# Substitutions in a minibinder against ACR

The target was ACR from Pseudomonadota, possibly a single domain of the protein: MELALTADQRSEGLMYRREMAPDHGMLFDMERVAPAHFWMRNTYISLDIIFIEKNGRVATIAANTEPLSERMIGSGVPVRFVLELVAGTAAKIGLAPGDRVDHPVIAAAQ

The starting design was an 86-residue minibinder: EKPKMLNVHNLNEYPELFDFLMRFADEAIEVLVDKNLTEEEYEELFEELFERVKKEFGDEYSEEDLRIVARMMIEYIKDVIEEHNQ

A model of the two together, with the target as the first chain:
Amino acid sequence: MELALTADQRSEGLMYRREMAPDHGMLFDMERVAPAHFWMRNTYISLDIIFIEKNGRVATIAANTEPLSERMIGSGVPVRFVLELVAGTAAKIGLAPGDRVDHPVIAAAQ
Amino acid sequence: EKPKMLNVHNLNEYPELFDFLMRFADEAIEVLVDKNLTEEEYEELFEELFERVKKEFGDEYSEEDLRIVARMMIEYIKDVIEEHNQ
Repeated sequence: MELALTADQRSEGLMYRREMAPDHGMLFDMERVAPAHFWMRNTYISLDIIFIEKNGRVATIAANTEPLSERMIGSGVPVRFVLELVAGTAAKIGLAPGDRVDHPVIAAAQ
Repeated sequence: EKPKMLNVHNLNEYPELFDFLMRFADEAIEVLVDKNLTEEEYEELFEELFERVKKEFGDEYSEEDLRIVARMMIEYIKDVIEEHNQ
């Protein structure tokens, strides 16, 4: 699991990646609780984008996002973390809104 | 020189620009939610947003980047209005 903890890391995210292991992902700490807005510009790998509240609860999932799309993808509600996985991973592992994600970065923010 | 093109995955990393775009979108949606705009009318809305964002942020971002984010916001406005009218 890669981490996006700084502004530079969050800004780049998974852009320009041509490959990613099926069990790999990136966890973003947005630092503030607010609606999050992402797009797939310069992002070649289709992703599941999982918006996570401060307490680790999944708020919304944008599954199977379109590579290179410049359409805005928003959380719809305030969140603190974003988890990005290879597209289809959320469905494969049964991750859904309301589930809780456990991670040391999320636990430390409590 | 002007900043490089907007090469960010997380749009929240440009809060001043994004806040401006969202305020325009909220205002437009409030006025337009009960209307059935044609594609031409949405293009006019795009041109208005593009001119406003160039005036406010033209010294910070390239015109090409401002065009891209303005188009993005018009598509967002359309999506919200279409979803409301379903």

Nothing was measured in the laboratory; all structures and effects on binding were computed.

The site centered on a target loop running from Pro35 to Asn42. Binder loop residues 6 to 13 lay along it, making backbone hydrogen bonds to target His37, Trp39 and Arg41 and also reaching the target helix bearing Arg10 and Ser11. The binder's first helix touched target His37 and Met72, while its third met target Trp39, Arg41, Glu70, Arg71 and Met72. Both chains had a methionine at position 72.

## Variant 1: L11R

L11R made predicted binding weaker. Binder Leu11 had rested against target His37, Trp39 and Met72 while sharing a backbone hydrogen bond with His37. The variant could not be placed reliably, but a long, charged side chain plausibly suited this largely nonpolar patch poorly. The starting design remained the best design so far.

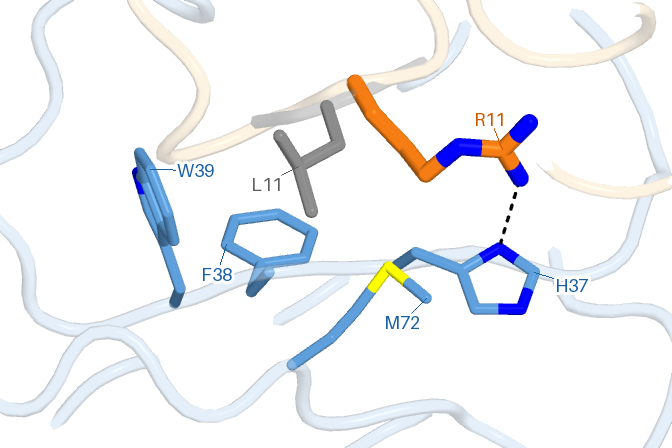
L11R is shown with the old side chain in gray, the new one in orange, and target His37, Phe38, Trp39 and Met72 in blue. The close-ups each come from a single predicted structure, whose polar contacts are dashed; the text goes by what most predictions agree on, which may be fewer bonds.

## Variant 2: M5S/E13W

With M5S/E13W, the modelled complex seemed about as tightly bound, and the pair was not kept. Binder Met5 had no lasting contact, whereas Glu13 had touched target Ala7 and Ser11 and formed a salt bridge with Arg10. Tryptophan cannot make that bridge, so it may have been dispensable, although the variant's position was too uncertain to show whether anything compensated.

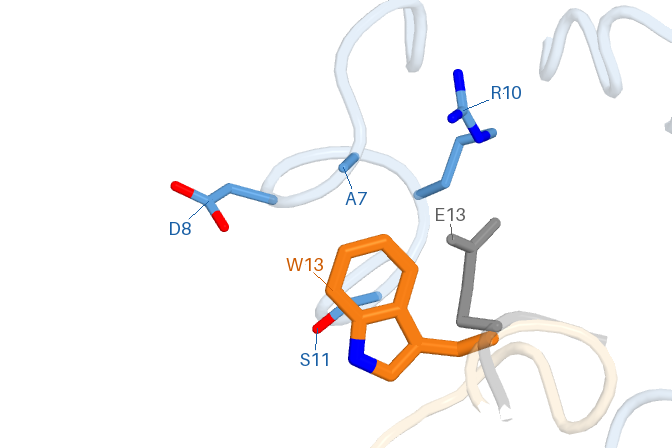
E13W is shown near target Ala7, Asp8, Arg10 and Ser11.

## Variant 3: L11I/D65Y

With L11I/D65Y, the binder was predicted to hold the target less avidly, and both substitutions were dropped. No dependable arrangement emerged. Tyrosine removed the charge that had paired binder Asp65 with target Arg41, while isoleucine branched closer to the backbone that bonded to target His37. Either change could have been responsible.

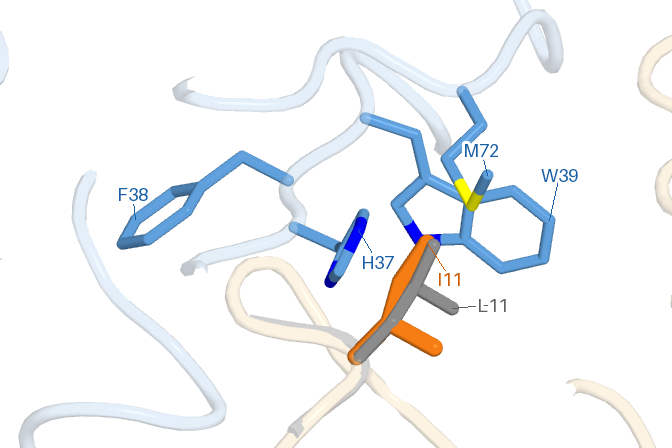
L11I is shown beside target His37, Phe38, Trp39 and Met72.

## Variant 4: E75D

When E75D was made, computed binding was comparable. Binder Glu75, in the third helix, had formed a salt bridge with target Arg71. The shorter aspartate preserved it and also lay against the arginine, suggesting that either acid could serve. The starting design was retained.

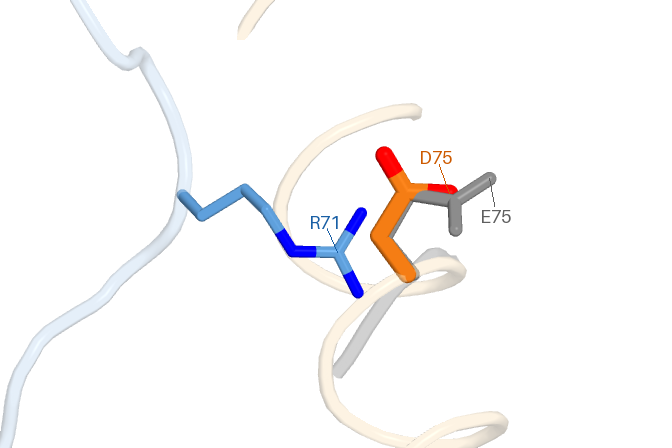
E75D is shown with target Arg71.

## Variant 5: I68V

Swapping in I68V left an about equally good binder in the prediction, and it was not adopted here. Binder Ile68 had touched target Trp39 and Glu70 from the third helix. Valine, one carbon smaller, still reached both.

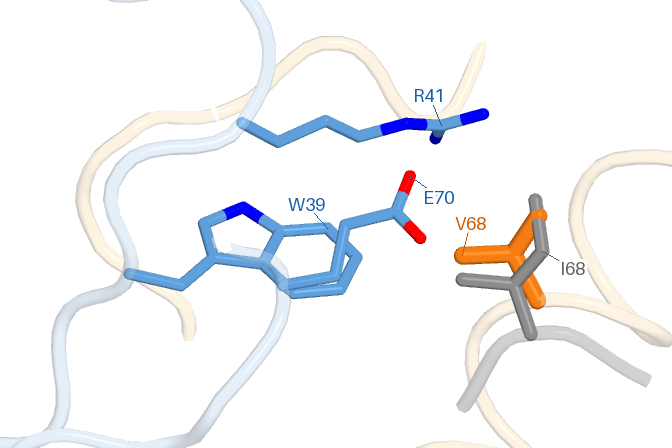
I68V is shown among target Trp39, Arg41 and Glu70.

## Variant 6: M5Y

Applied to the best design so far, M5Y was essentially neutral for predicted binding. Neither methionine nor tyrosine at this binder loop position engaged the target consistently, so the aromatic ring apparently added nothing to the interface. Met5 stayed.

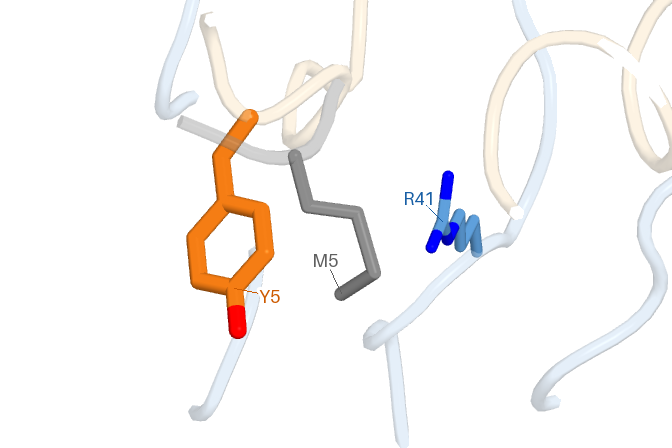
M5Y is shown with target Arg41.

## Variant 7: L11I/D65P

L11I/D65P weakened modelled binding and was discarded. The variant's placement was unresolved. Proline could not replace the salt bridge from binder Asp65 to target Arg41, and it may also have disturbed the third helix. As in variant 3, binder Leu11 changed alongside Asp65, so their contributions could not be separated.

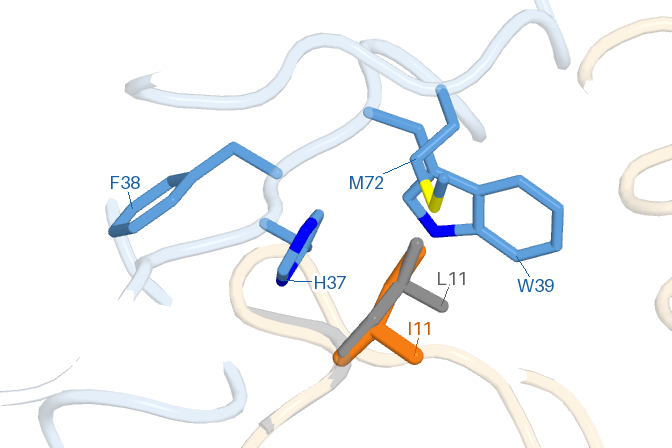
L11I is shown against target His37, Phe38, Trp39 and Met72.

## Variant 8: M5P/F18I

With M5P/F18I, the predicted complex seemed far more tightly bound, and this became the best design so far. In the binder's first helix, Phe18 had touched target His37 and Met72. Ile18 touched only His37, but binder Met22 now reached both, while binder Leu11 lost contact with target Met72.

Removing the ring may have let the flexible Met22 settle onto the target. Pro5, like Met5, made no persistent contact, though it could have stiffened the binder loop. Neither substitution was tried alone, so the gain belonged to the pair.

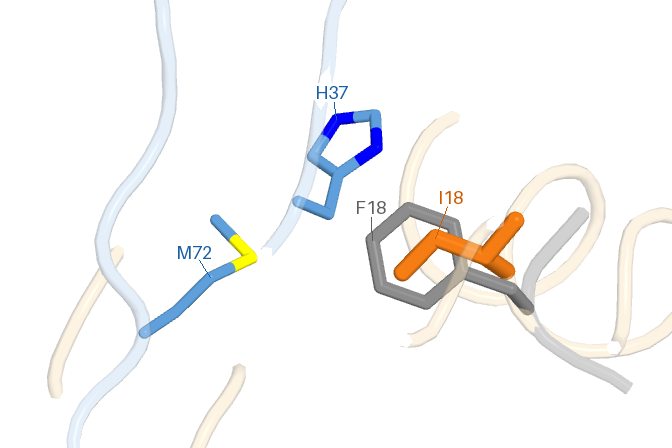
F18I is shown beside target His37 and Met72.

## Variant 9: M72Y

With M72Y, the binder was expected to bind less avidly, so methionine was retained. Binder Met72 had lain against target Trp39, Arg71 and Met72. Tyrosine kept only the last of these and hydrogen-bonded to target His37. Nearby, binder Met22 lost its target contacts, Leu11 shifted from target Trp39 to Met72, and Leu6 reached Trp39. The rigid ring seemed to disrupt more than its hydrogen bond repaid.

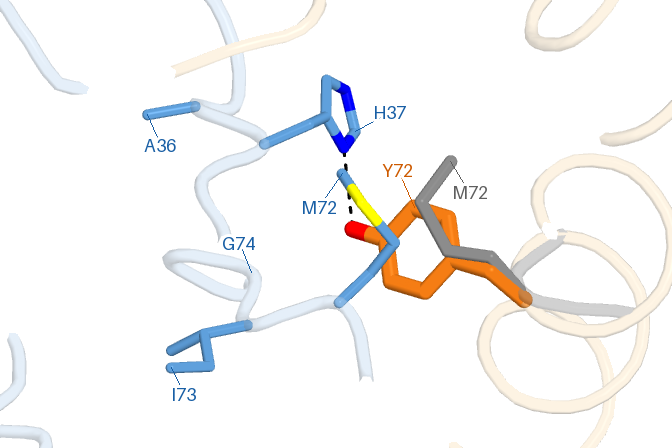
M72Y is shown near target Ala36, His37 and Met72, with the old binder laid onto the new pose.

## Variant 10: N10D/V69E

When N10D/V69E was made, predicted binding was far poorer, and the pair was rejected. Binder Asn10 had hydrogen-bonded to the backbone of target Arg10 and touched Phe38, while binder Val69 had rested on target Trp39. The variant gave no trustworthy geometry. Burying negative charges beside aromatic rings, away from water, was a plausible cost at either position.

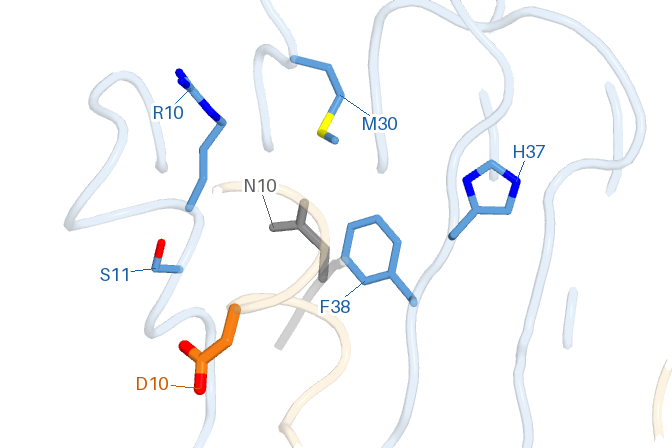
N10D is shown near target Arg10, Met30 and Phe38, with the variant laid onto the earlier design's pose.

## Variant 11: I68V

Swapping in I68V this time gave a stronger predicted binder, which became the best design so far. Binder Val68 touched target Trp39 and Glu70 just as isoleucine had, so the contacts did not explain the gain. The same substitution had been neutral before M5P/F18I, suggesting that its value depended on the surrounding sequence.

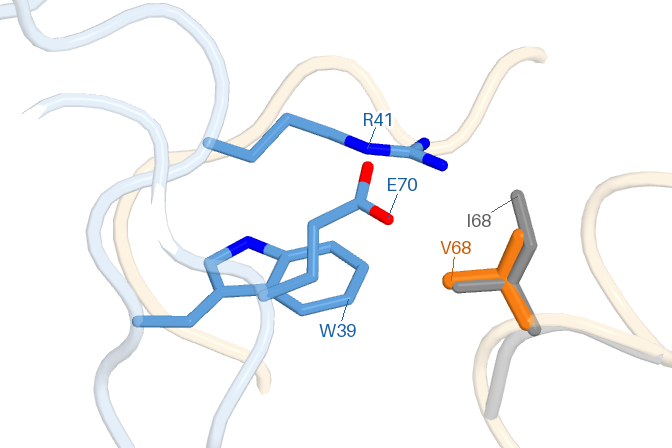
I68V is shown with target Trp39, Arg41 and Glu70.

## Variant 12: H9R

Applied to the best design so far, H9R favored computed binding and was carried forward. Binder His9 had sat among target Gly13, Met15, Phe28 and Phe38, hydrogen-bonding to Glu84. Arginine gave up Gly13 and Phe28 but kept the backbone bonds to target Ser11 and Trp39, added a hydrogen bond to Thr43, and formed a salt bridge with Glu84.

Its reach and positive charge probably suited a pocket containing an acid. Elsewhere, binder Asn7 gained a hydrogen bond to target Tyr16, while binder Leu11 and Glu13 lost touch with target Trp39 and Ser11, respectively.

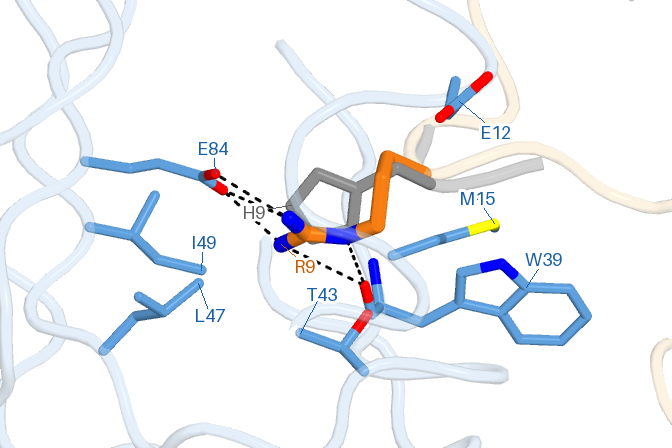
H9R is shown among target Met15, Trp39, Thr43 and Glu84.

## Variant 13: L6E/E13Y

L6E/E13Y made predicted binding much weaker and was set aside. The backbone hydrogen bond at binder position 6 moved from target Arg41 to Asn42. Tyr13 found no stable partner in place of the salt bridge to target Arg10. Binder Arg9 also lost target Thr43, and binder Asn10 its bond to Arg10, although Leu11 regained contact with target His37 and Trp39. Since Glu13 had been replaced without evident cost in variant 2, the wider shift of the loop may have mattered more than the lost bridge.

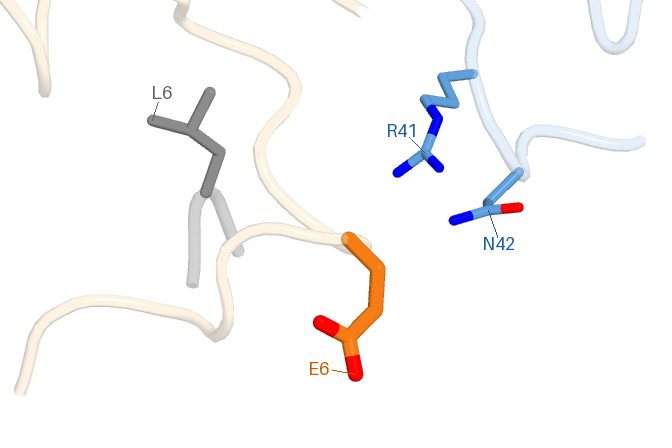
L6E is shown beside target Arg41 and Asn42, with the old binder laid onto the new pose.

## Variant 14: E13R/M72R

With E13R/M72R, the modelled complex seemed far more loosely bound, and neither substitution was kept. How the variant sat on the target was unclear. Arginine at binder position 13 could have repelled its former partner, target Arg10. At binder position 72, it put a charge where methionine had met the nonpolar surfaces of target Trp39 and Met72. Either or both may have hurt.

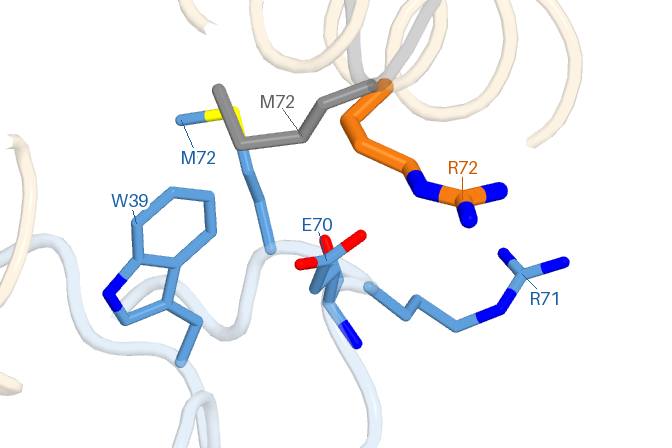
M72R is shown near target Trp39, Glu70, Arg71 and Met72.

## Variant 15: N10F

With N10F, the binder was predicted to bind far less avidly, so Asn10 stayed. Phenylalanine still touched target Met30 and Phe38 and lay against Arg10, but it could not reproduce asparagine's hydrogen bond to the Arg10 backbone. Binder Asn12 and Glu13 also lost packing against target Met30 and Arg10, respectively. Together with variant 10, this suggested a preference for a small, neutral, polar side chain.

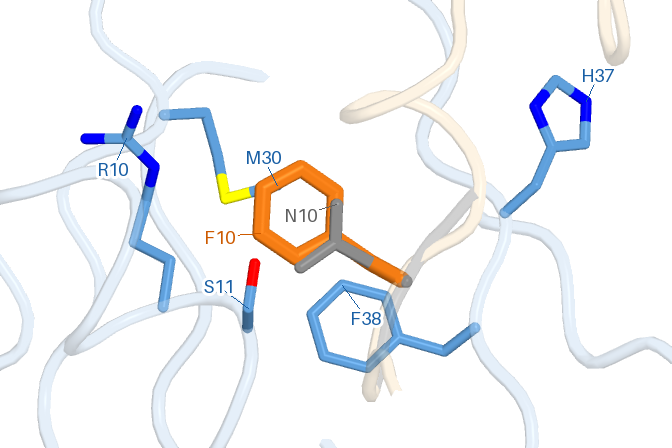
N10F is shown among target Arg10, Ser11, Met30 and Phe38.

## Variant 16: Y76W

When Y76W was made, expected binding was comparable, and tyrosine was retained. Either ring rested on target Met72 from the binder's third helix. Binder Met73 now touched that residue too, but the added contact brought no clear benefit.

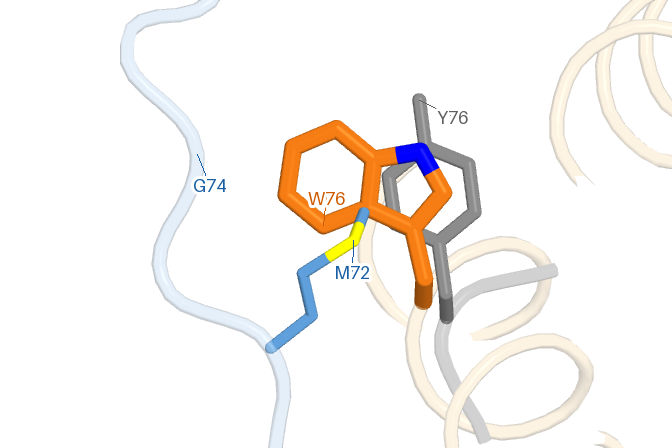
Y76W is shown beside target Met72 and Gly74.

## Variant 17: V8T/E75D

Swapping in V8T/E75D produced a stronger binder in the prediction, and it became the best design so far. Threonine resembles valine in shape but carries a hydroxyl. Binder Thr8 kept the contact with target Ser11 and the backbone bond to Trp39 while adding a hydrogen bond to Ser11.

Binder Glu75 had by now lost regular contact with the target, and Asp75 restored the salt bridge to target Arg71. E75D had been neutral in variant 4, but the bridge was then already present, so either substitution could have helped here.

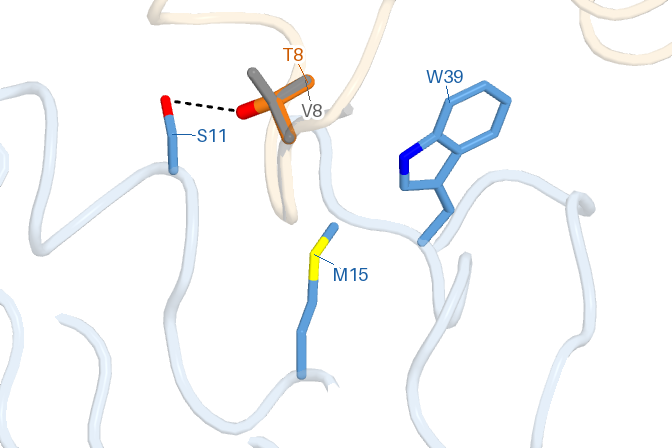
V8T is shown with target Ser11, Met15 and Trp39.

## Variant 18: R9H/M72A

Applied to the best design so far, R9H/M72A disfavored modelled binding and was not kept. Binder His9 resumed its earlier contacts, losing target Thr43 and trading the Glu84 salt bridge for a hydrogen bond. Binder Ala72 reached target Met72 but no longer Trp39 or Arg71, and binder Asn7 lost its bonds to target Tyr16 and Asn42. The result agreed with variant 12, although alanine's own effect was not isolated.

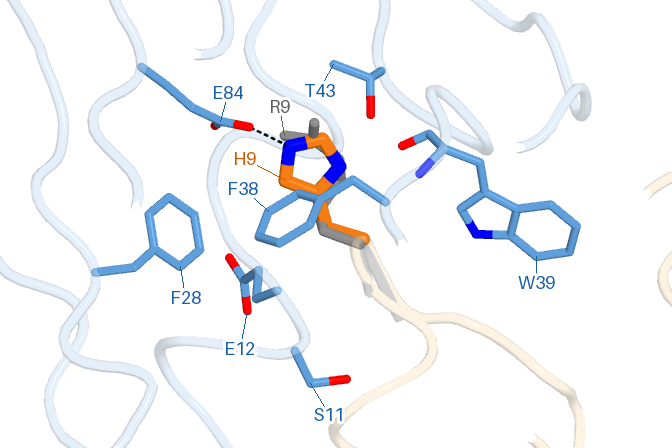
R9H is shown among target Phe28, Phe38, Thr43 and Glu84.

## The final design and what the target wants

The best design overall was variant 17, carrying M5P/V8T/H9R/F18I/I68V/E75D: EKPKPLNTRNLNEYPELIDFLMRFADEAIEVLVDKNLTEEEYEELFEELFERVKKEFGDEYSEEDLRVVARMMIDYIKDVIEEHNQ

It was predicted to bind far better than the starting design, and its interface was modelled with confidence.

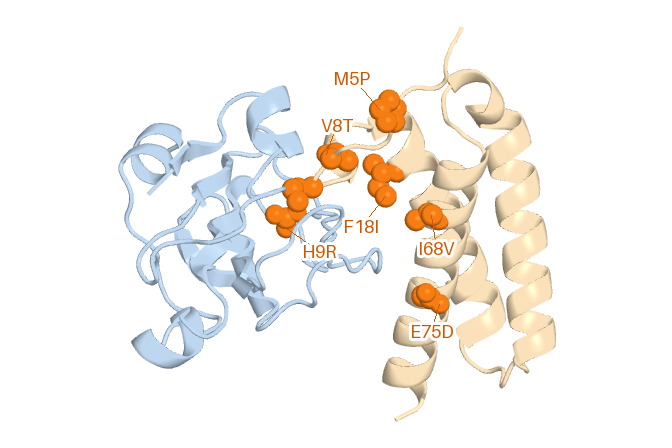
The whole final complex is shown with the target in pale blue, the binder in pale orange, and side chains that differ from the start as orange spheres.

The predictions favored a binder loop, positions 6 to 13, hydrogen-bonded through its backbone along target His37 to Arg41. The clearest side-chain preferences were arginine at 9, reaching target Thr43 and Glu84, and asparagine at 10, bonding to the target backbone. Threonine suited position 8, though it was tested only in a pair, and every variant that replaced Leu11 fared worse.

On the binder helices, the predictions favored modest or flexible nonpolar side chains, namely Ile18, Met22, Val68, Val69 and Met72, over target His37, Trp39 and Met72. Either aromatic tested served at 76. Acids bordered this patch, with binder Asp65 facing target Arg41, and Asp75 and Asp79 facing target Arg71.

The predictions argued most directly against phenylalanine at binder position 10, arginine at 11 and tyrosine at 72. With less certainty, because the substitutions came in pairs, they also discouraged removing Asp65, reversing the charge at 13, or introducing charges at 6, 10, 69 or 72.